Minibinder design against a WYL domain-containing protein

The target is a WYL domain-containing protein from Conexibacter sp. W3-3-2.

Target sequence: MRAISERALRNFLAGDGGNLRADLAPSARVSLPSVALRLDRVLSVRWSERGRAVMATVVASDRHGASLTLGYELGVEQRGRWFVAGIHNDPAAG

Starting binder sequence: MTRTLRLTIEPIIEADSEEEAEKIEKGLEEFKKNYPDYEVEIEKLSDLTFRVKITKELEVYDPDESDDETFFTLLDELLKAHDDLYDMVKEIKQ

Folding the sequences together gives this model.
Amino acid sequence: MRAISERALRNFLAGDGGNLRADLAPSARVSLPSVALRLDRVLSVRWSERGRAVMATVVASDRHGASLTLGYELGVEQRGRWFVAGIHNDPAAG
Amino acid sequence: MTRTLRLTIEPIIEADSEEEAEKIEKGLEEFKKNYPDYEVEIEKLSDLTFRVKITKELEVYDPDESDDETFFTLLDELLKAHDDLYDMVKEIKQ
């Protein structure tokens, strides 16, 4: 789960909808940030309590190199392999 | 009940001399005064290095409303504030 979550979040933060689509389930609706961020580090990745989402905390940087700590809830589903069904902000991670 | 979304960006600023560091420190205090809607914390890590924490909060009043749109607004505002800070430091270094 860590590798898939990291790849999806890297593309999401960079605003790379084309590459992100490869990880998204067909029904997923994901709005991209208007300003690109670089994923610098994944601090944690773990299953939600119900096991239907992955909770991720990451460090990203803006175009001038300043860091933000950001949290995400990634809905996931398995259809032969794992797909991301949604990406939502998780304010508890910040 | 309301939820408060809070996001922080943490630029690190390096001075090239102690004289430049003094100018930067004064500029950071002016930045803080000019951005009263933000929490600006200025930490001097060493003689030539500052960490600045720029924080903004927004409230979400609807318990059923997704945090995602408010989060994107918060992120956009923080990145613009950092662009302004970056420009101020760039002017000092010229």

Every structure and effect described here is a computed prediction, and none rests on a binding measurement.

Trial 1 makes the mutations His82Gln and Tyr86Arg in the binder's second helix, and the pair is predicted to impair binding severely. In the starting design, His82 hydrogen-bonds to target Asp62 and packs against target His64 and Ala66, while Tyr86 also rests on His64. The variant has no reliable pose, so its contacts are unknown. Losing both rings from this patch may be the cause. The starting sequence remains the working design.

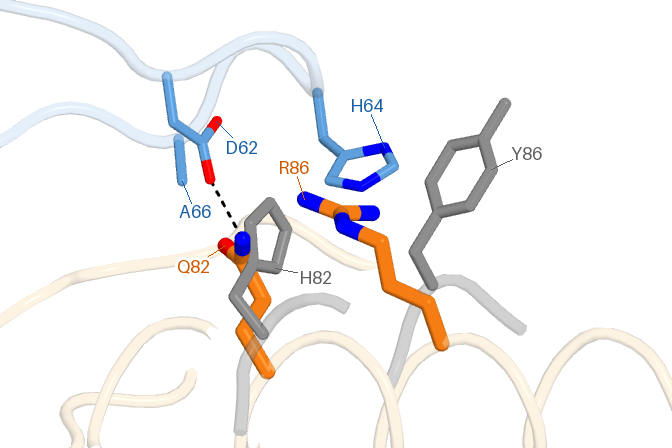
His82Gln and Tyr86Arg beside target Asp62, His64 and Ala66, with old side chains in gray, new ones in orange and target residues in blue. Only one of the repeated predictions is pictured each time, with dashes for its possible hydrogen bonds; the text follows the consensus of the predictions, so the two can differ.

Trial 2 combines Asp67Ile and Phe72Asp, which are predicted to improve binding. Phe72 lies against target Ser31, Leu32 and Pro33, whereas Asp72 hydrogen-bonds to both the side chain and the backbone of target Ser34. A small carboxylate plausibly suits the polar groups of this loop better than a bulky ring. Ile67 only grazes target Asn89 and Pro91, much as Asp67 grazes Pro91, but its share of the gain cannot be separated. Both mutations enter the working design.

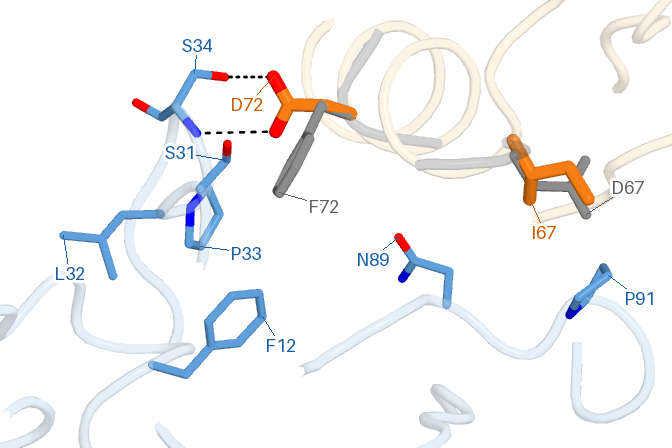
Phe72Asp and Asp67Ile with target Ser31 to Ser34, Asn89 and Pro91.

In trial 3, Ile9Leu, Asp64His and Leu79Val together are predicted to improve binding. Leu9, in the binder's first strand, keeps the packing on target Ala66 and Leu68 but gives up Asp62. The shorter Val79 still touches target Asp62 and lets go of Val35 and Leu37. Binder position 64, in a loop, has no lasting contact either way.

Elsewhere, binder Leu75 gains target Val35 and Leu68, binder Asp72 settles against target Ser34, and binder Leu5 loses its packing on target Pro91. Binder Asp83 also no longer sits close to the like charge of target Asp62. Better seating of the helix and less repulsion may explain the gain. All three mutations are carried forward.

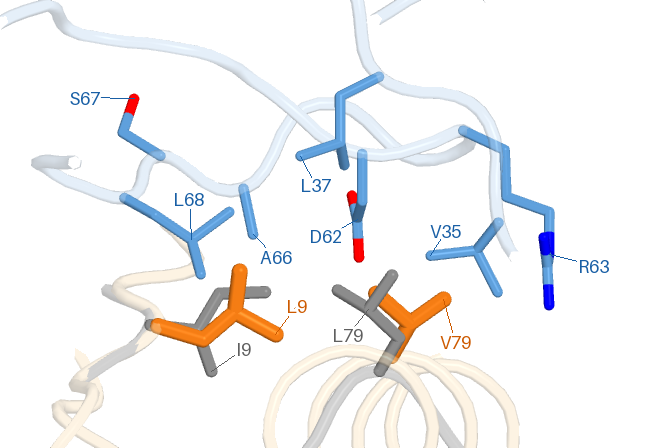
Ile9Leu and Leu79Val among target Val35, Leu37, Asp62, Ala66 and Leu68.

Trial 4 introduces Glu10Phe, Phe71Ser and Leu75Phe, a set predicted to impair binding sharply. In the working design, Glu10 forms a backbone hydrogen bond with target Ser67, Phe71 packs on target Asn89 and Pro91, and Leu75 fits among target Val35, Leu37 and Leu68. No dependable pose emerges for the variant. Serine removes a broad packing surface and phenylalanine may crowd the site at 75, but the blame cannot be divided.

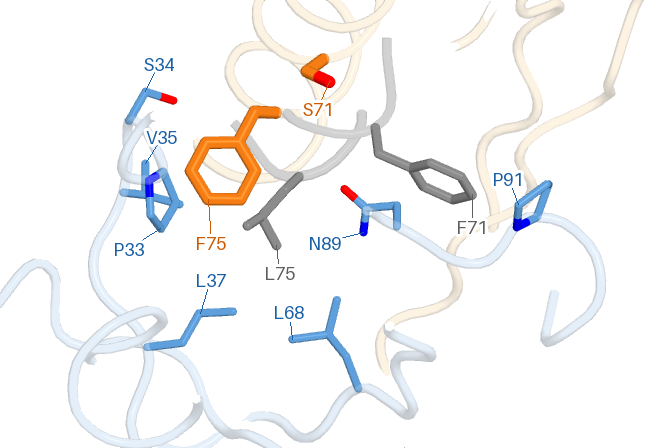
Leu75Phe and Phe71Ser, overlaid on the working design's pose, near target Val35, Leu37, Leu68, Asn89 and Pro91.

Trial 5 pairs Asp72Glu with Leu75Asp and is predicted to impair binding greatly. The complex cannot be modelled with confidence. Aspartate at 75 would bring a charge into the hydrophobic patch of target Val35, Leu37 and Leu68, where shedding its water is costly. The longer Glu72 might also overshoot the hydrogen bonds that Asp72 makes with target Ser34.

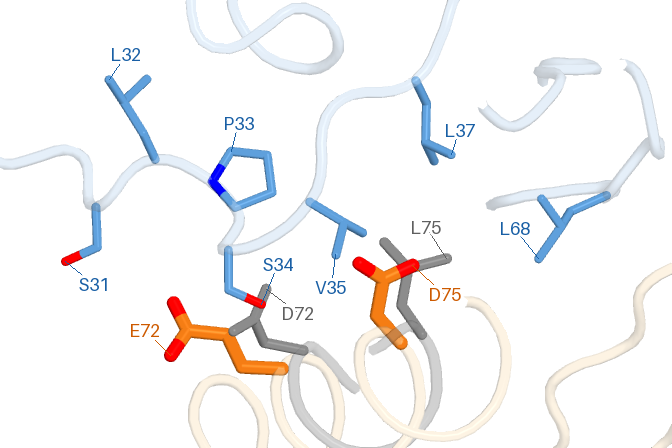
Leu75Asp and Asp72Glu, overlaid on the working design's pose, near target Ser34, Val35, Leu37 and Leu68.

Trial 6 tests Arg3Gln, Asp83Asn and Tyr86Glu, which are predicted to impair binding heavily. The binder adopts a different pose. Arg3 packs on target Pro91, and Gln3 keeps that contact, adds target Leu70 and hydrogen-bonds to target Asn89 and the Gly71 backbone. On the helix, however, Asn83 loses the salt bridge to target Arg63 and the hydrogen bond to target His64, and Glu86 leaves His64 too. The new contacts apparently do not make up for releasing this end of the interface.

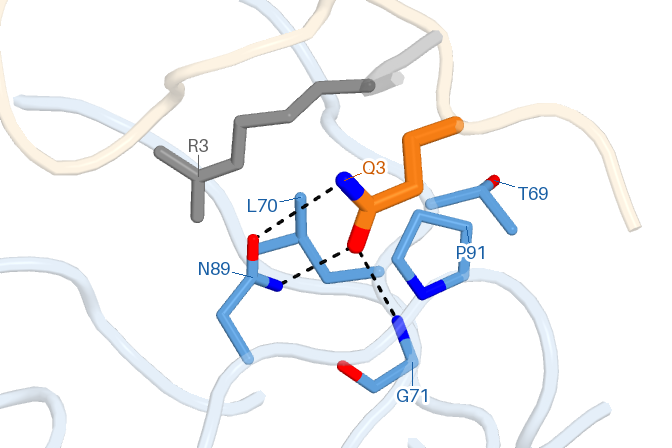
Arg3Gln with target Leu70, Gly71, Asn89 and Pro91, the earlier binder overlaid on the variant's pose.

With Thr2Ile, Ser46Thr and Asp76Val, trial 7 is predicted to leave binding essentially unchanged. Binder positions 2 and 46 have no steady contact before or after. Asp76 packs on target Val35, while Val76 merely brushes Ser34 and Val35, and binder Val79 slips off target Asp62. These contacts seem to matter little, and the working design stays as it is.

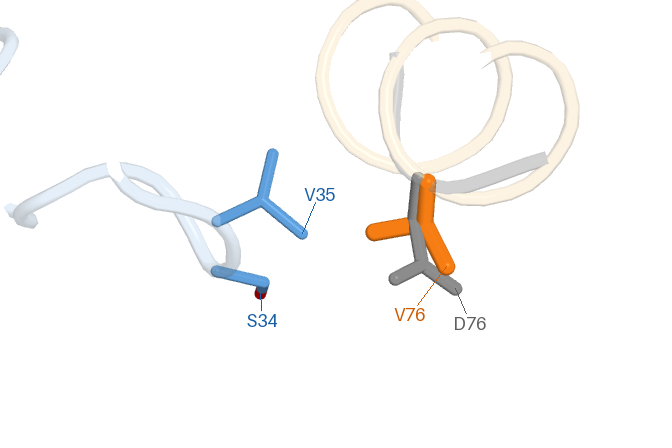
Asp76Val next to target Ser34 and Val35.

Trial 8 brings in Leu9Tyr and Asp68Thr, and the change is predicted to impair binding severely. Asp68 packs on target His88 and hydrogen-bonds to it and to the backbone of target Asn89. A shorter, uncharged threonine may not reproduce these bonds, and tyrosine may be too large for the space Leu9 fills at target Ala66 and Leu68. Without a trustworthy pose, both explanations are tentative.

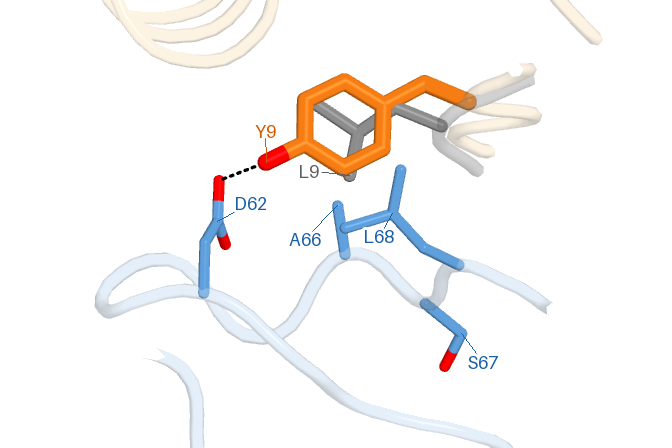
Leu9Tyr beside target Asp62, Ala66, Ser67 and Leu68.

The mutations of trial 9, Lys44Arg and Asp72Asn, are predicted to impair binding. Binder position 44 stays clear of the target. Asn72 hydrogen-bonds to the side chain and backbone of target Ser31 instead of Ser34, which binder Asp76 now bonds to. Binder Phe71 shifts from target Pro91 to Leu70, binder Leu5 picks up Pro91, and binder Leu75 loses target Leu68. The carboxylate at 72 probably holds the helix in a better position than the similarly sized amide does.

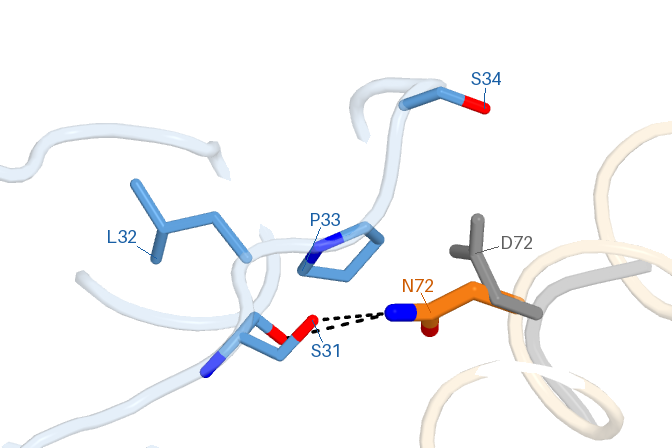
Asp72Asn along the target loop from Ser31 to Ser34.

Trial 10 changes Leu7Thr, Leu9Phe and Phe71Ser, and together they are predicted to impair binding drastically. The variant yields no credible pose. Small polar residues replace the packing of Leu7 on target Leu70 and of Phe71 on target Asn89 and Pro91. Position 9 again receives a ring, which may fit poorly against target Ala66 and Leu68.

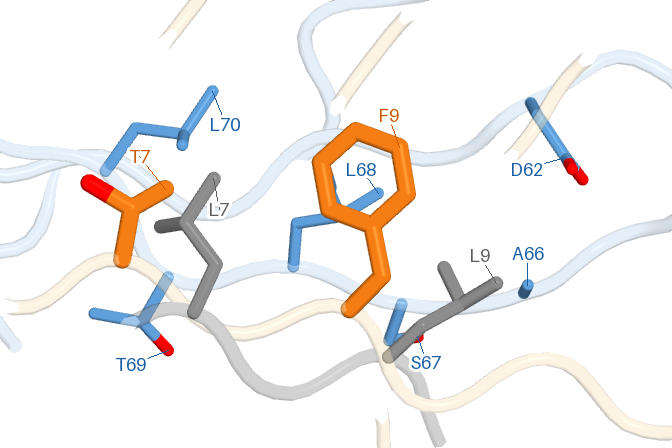
Leu9Phe and Leu7Thr with target Asp62 and Ala66 to Leu70.

Arg3Trp and Asp68Leu, in trial 11, are predicted to impair binding by a wide margin. Trp3 loses the contact with target Pro91. Leu68, whose side chain cannot hydrogen-bond, leaves target His88 and only skims Asn89. Binder Phe71 also moves from target Pro91 to Leu70, displacing or replacing the contact of binder Leu7. Loss of the polar anchor at 68 is a likely contributor, though it is not tested alone.

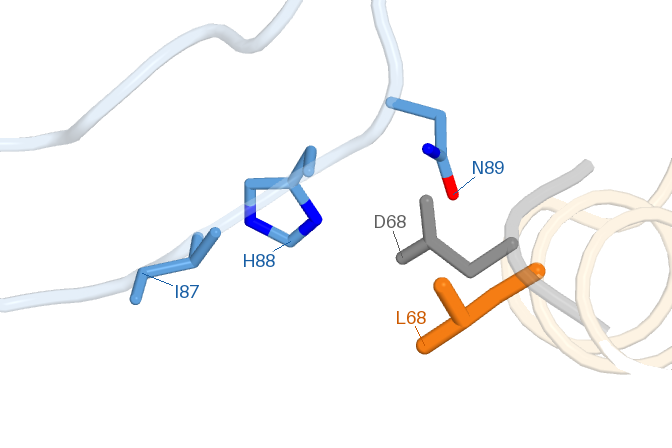
Asp68Leu near target Ile87, His88 and Asn89.

Trial 12 applies Glu10Gln, Val79Ala and Tyr86Leu and is predicted to impair binding strongly. Gln10 keeps the backbone bond to target Ser67, and Leu86 still packs on target His64, but Ala79 no longer reaches target Asp62. Binder Leu75 loses target Leu68 and binder Asp76 loses target Val35, while binder Leu5 regains target Pro91. The helix may sit more loosely, although these modest changes do not fully explain so large an effect.

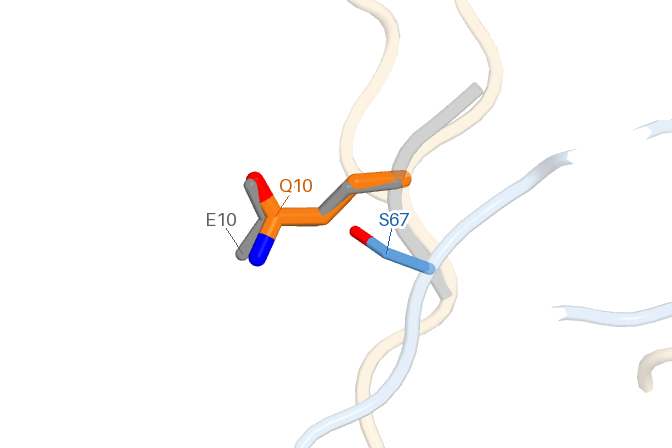
Glu10Gln beside target Ser67.

Trial 13 joins Asp68Tyr with His82Val, a combination predicted to impair binding severely. No reliable pose is found. The mutations remove hydrogen-bonding side chains far apart on the helix: Asp68 at target His88 and Asn89, and His82 at target Asp62. Tyrosine is probably too long to stand in for aspartate, and valine has no polar group to offer.

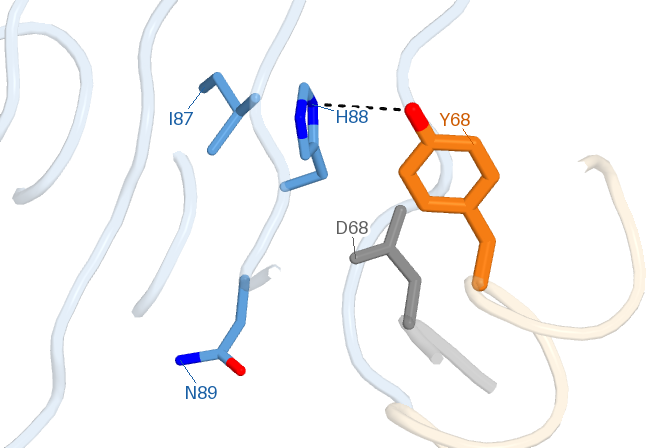
Asp68Tyr near target Ile87, His88 and Asn89.

For Leu75Ile and Asp83Ser in trial 14, binding is predicted to stay about the same. Ile75 keeps target Leu37 and trades Val35 and Leu68 for Leu70, while binder Val79 takes up Val35. Binder Asp72 packs less on target Ser34. Ser83 has no salt bridge to target Arg63 and scarcely touches target His64. This suggests that the salt bridge is dispensable and that position 75 accepts another aliphatic residue. The working design is retained.

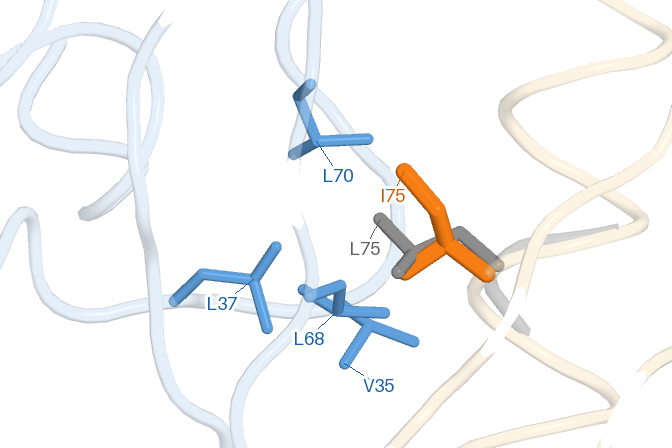
Leu75Ile among target Val35, Leu37, Leu68 and Leu70.

Trial 15 makes Leu7Phe, Leu75His and Asp83Asn, which are predicted to impair binding greatly. The variant's placement is too uncertain to read. Since serine is tolerated at 83, suspicion falls more on the other two mutations. Histidine puts a polar ring into the target's hydrophobic patch around Leu37, and Phe7 may crowd target Leu70.

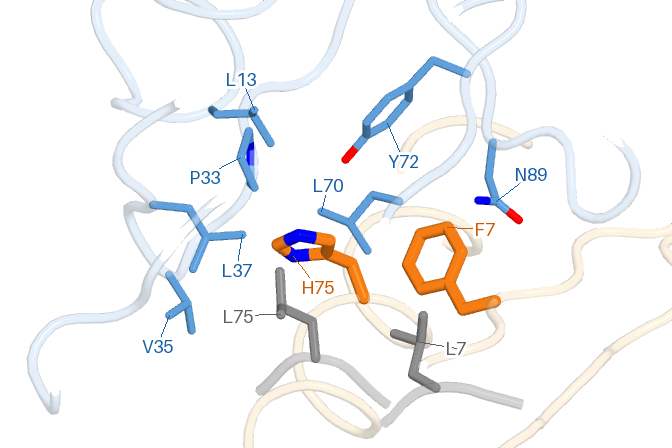
Leu75His and Leu7Phe near target Val35, Leu37, Leu70 and Tyr72.

In trial 16, Arg3Ala and Glu10Asn are predicted to impair binding sharply. Asn10 preserves the backbone bond to target Ser67, but Ala3 does not reach target Pro91. As in trial 11, binder Phe71 moves from Pro91 to target Leu70, and binder Leu7 loses Leu70. Binder Leu5 and Val79 gain target Pro91 and Val35, respectively. The recurring shift hints that Arg3 helps organize this corner, though asparagine's weaker preference for strands could also contribute.

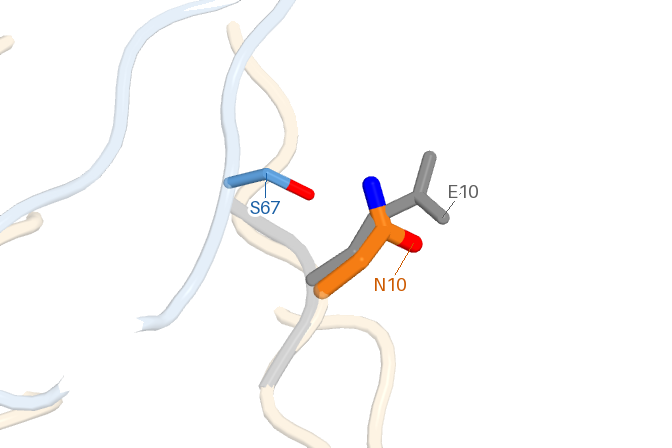
Glu10Asn beside target Ser67.

Trial 17 combines Leu5His, Glu10Pro and Phe71Tyr and is predicted to impair binding drastically. It gives no dependable pose. Proline lacks a backbone NH and tends to distort strands, so it could break the pairing with target Ser67. His5 replaces a leucine that only grazes target Pro91, and Tyr71 adds a hydroxyl to the ring that packs on target Asn89 and Pro91. Their separate effects are unknown.

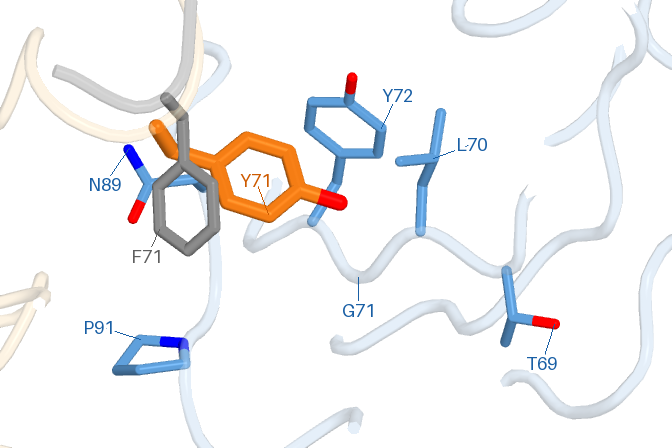
Phe71Tyr near target Leu70, Tyr72, Asn89 and Pro91.

Thr8Val and Phe71Ala make up trial 18, and they are predicted to impair binding. Like Thr8, Val8 lightly touches target Ser67 and Leu68, and it also brushes Thr69. Ala71 keeps target Asn89 but loses Pro91. Binder Asp68 gains a further hydrogen bond to Asn89, which apparently does not compensate for the missing ring.

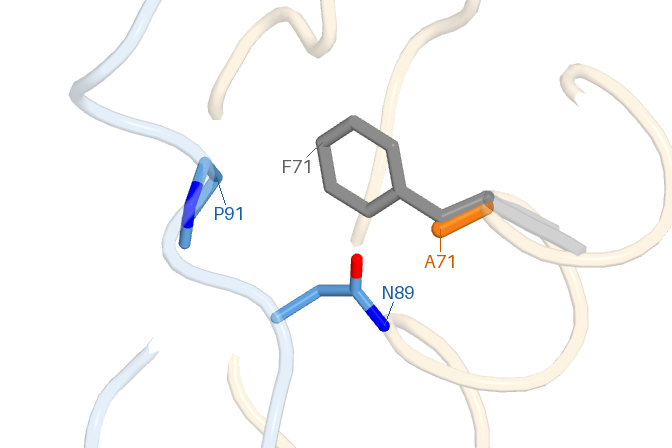
Phe71Ala with target Asn89 and Pro91.

The best design overall is the working design from trial 3, carrying Ile9Leu, Asp64His, Asp67Ile, Phe72Asp and Leu79Val. It is predicted to bind far better than the starting design, and its interface is modelled with confidence.

Final binder sequence: MTRTLRLTLEPIIEADSEEEAEKIEKGLEEFKKNYPDYEVEIEKLSDLTFRVKITKELEVYDPHESIDETFDTLLDELVKAHDDLYDMVKEIKQ

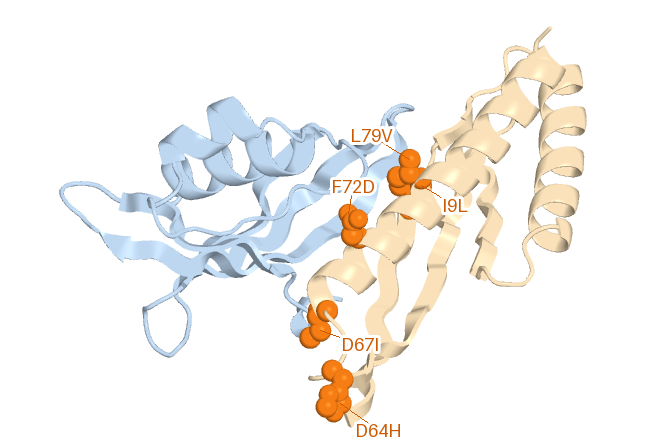
The final complex, with the target in pale blue, the binder in pale orange and side chains that differ from the start as orange spheres.

Against this target, the predictions favor a binder that presents a strand and a helix side by side, although grouped mutations make each position's role an inference. The strand needs an intact backbone bond from position 10 to target Ser67, and does best with leucines at 7 and 9 against target Leu70, Leu68 and Ala66. The helix needs leucine or isoleucine at 75 for the hydrophobic patch around target Leu37, with valine at 79 nearby. Binder Phe71 and Arg3 cover target Pro91.

The favored polar anchors are binder Asp68 for target His88 and Asn89, binder Asp72 for target Ser34, and binder His82 for target Asp62, with binder Tyr86 resting on target His64. Binder positions 76 and 83 appear more forgiving. The predictions argue against rings at 7, 9 or 75, charge at 75, small residues at 71 and replacement of Glu10, especially by proline. Even a close analogue of Asp72 is best avoided.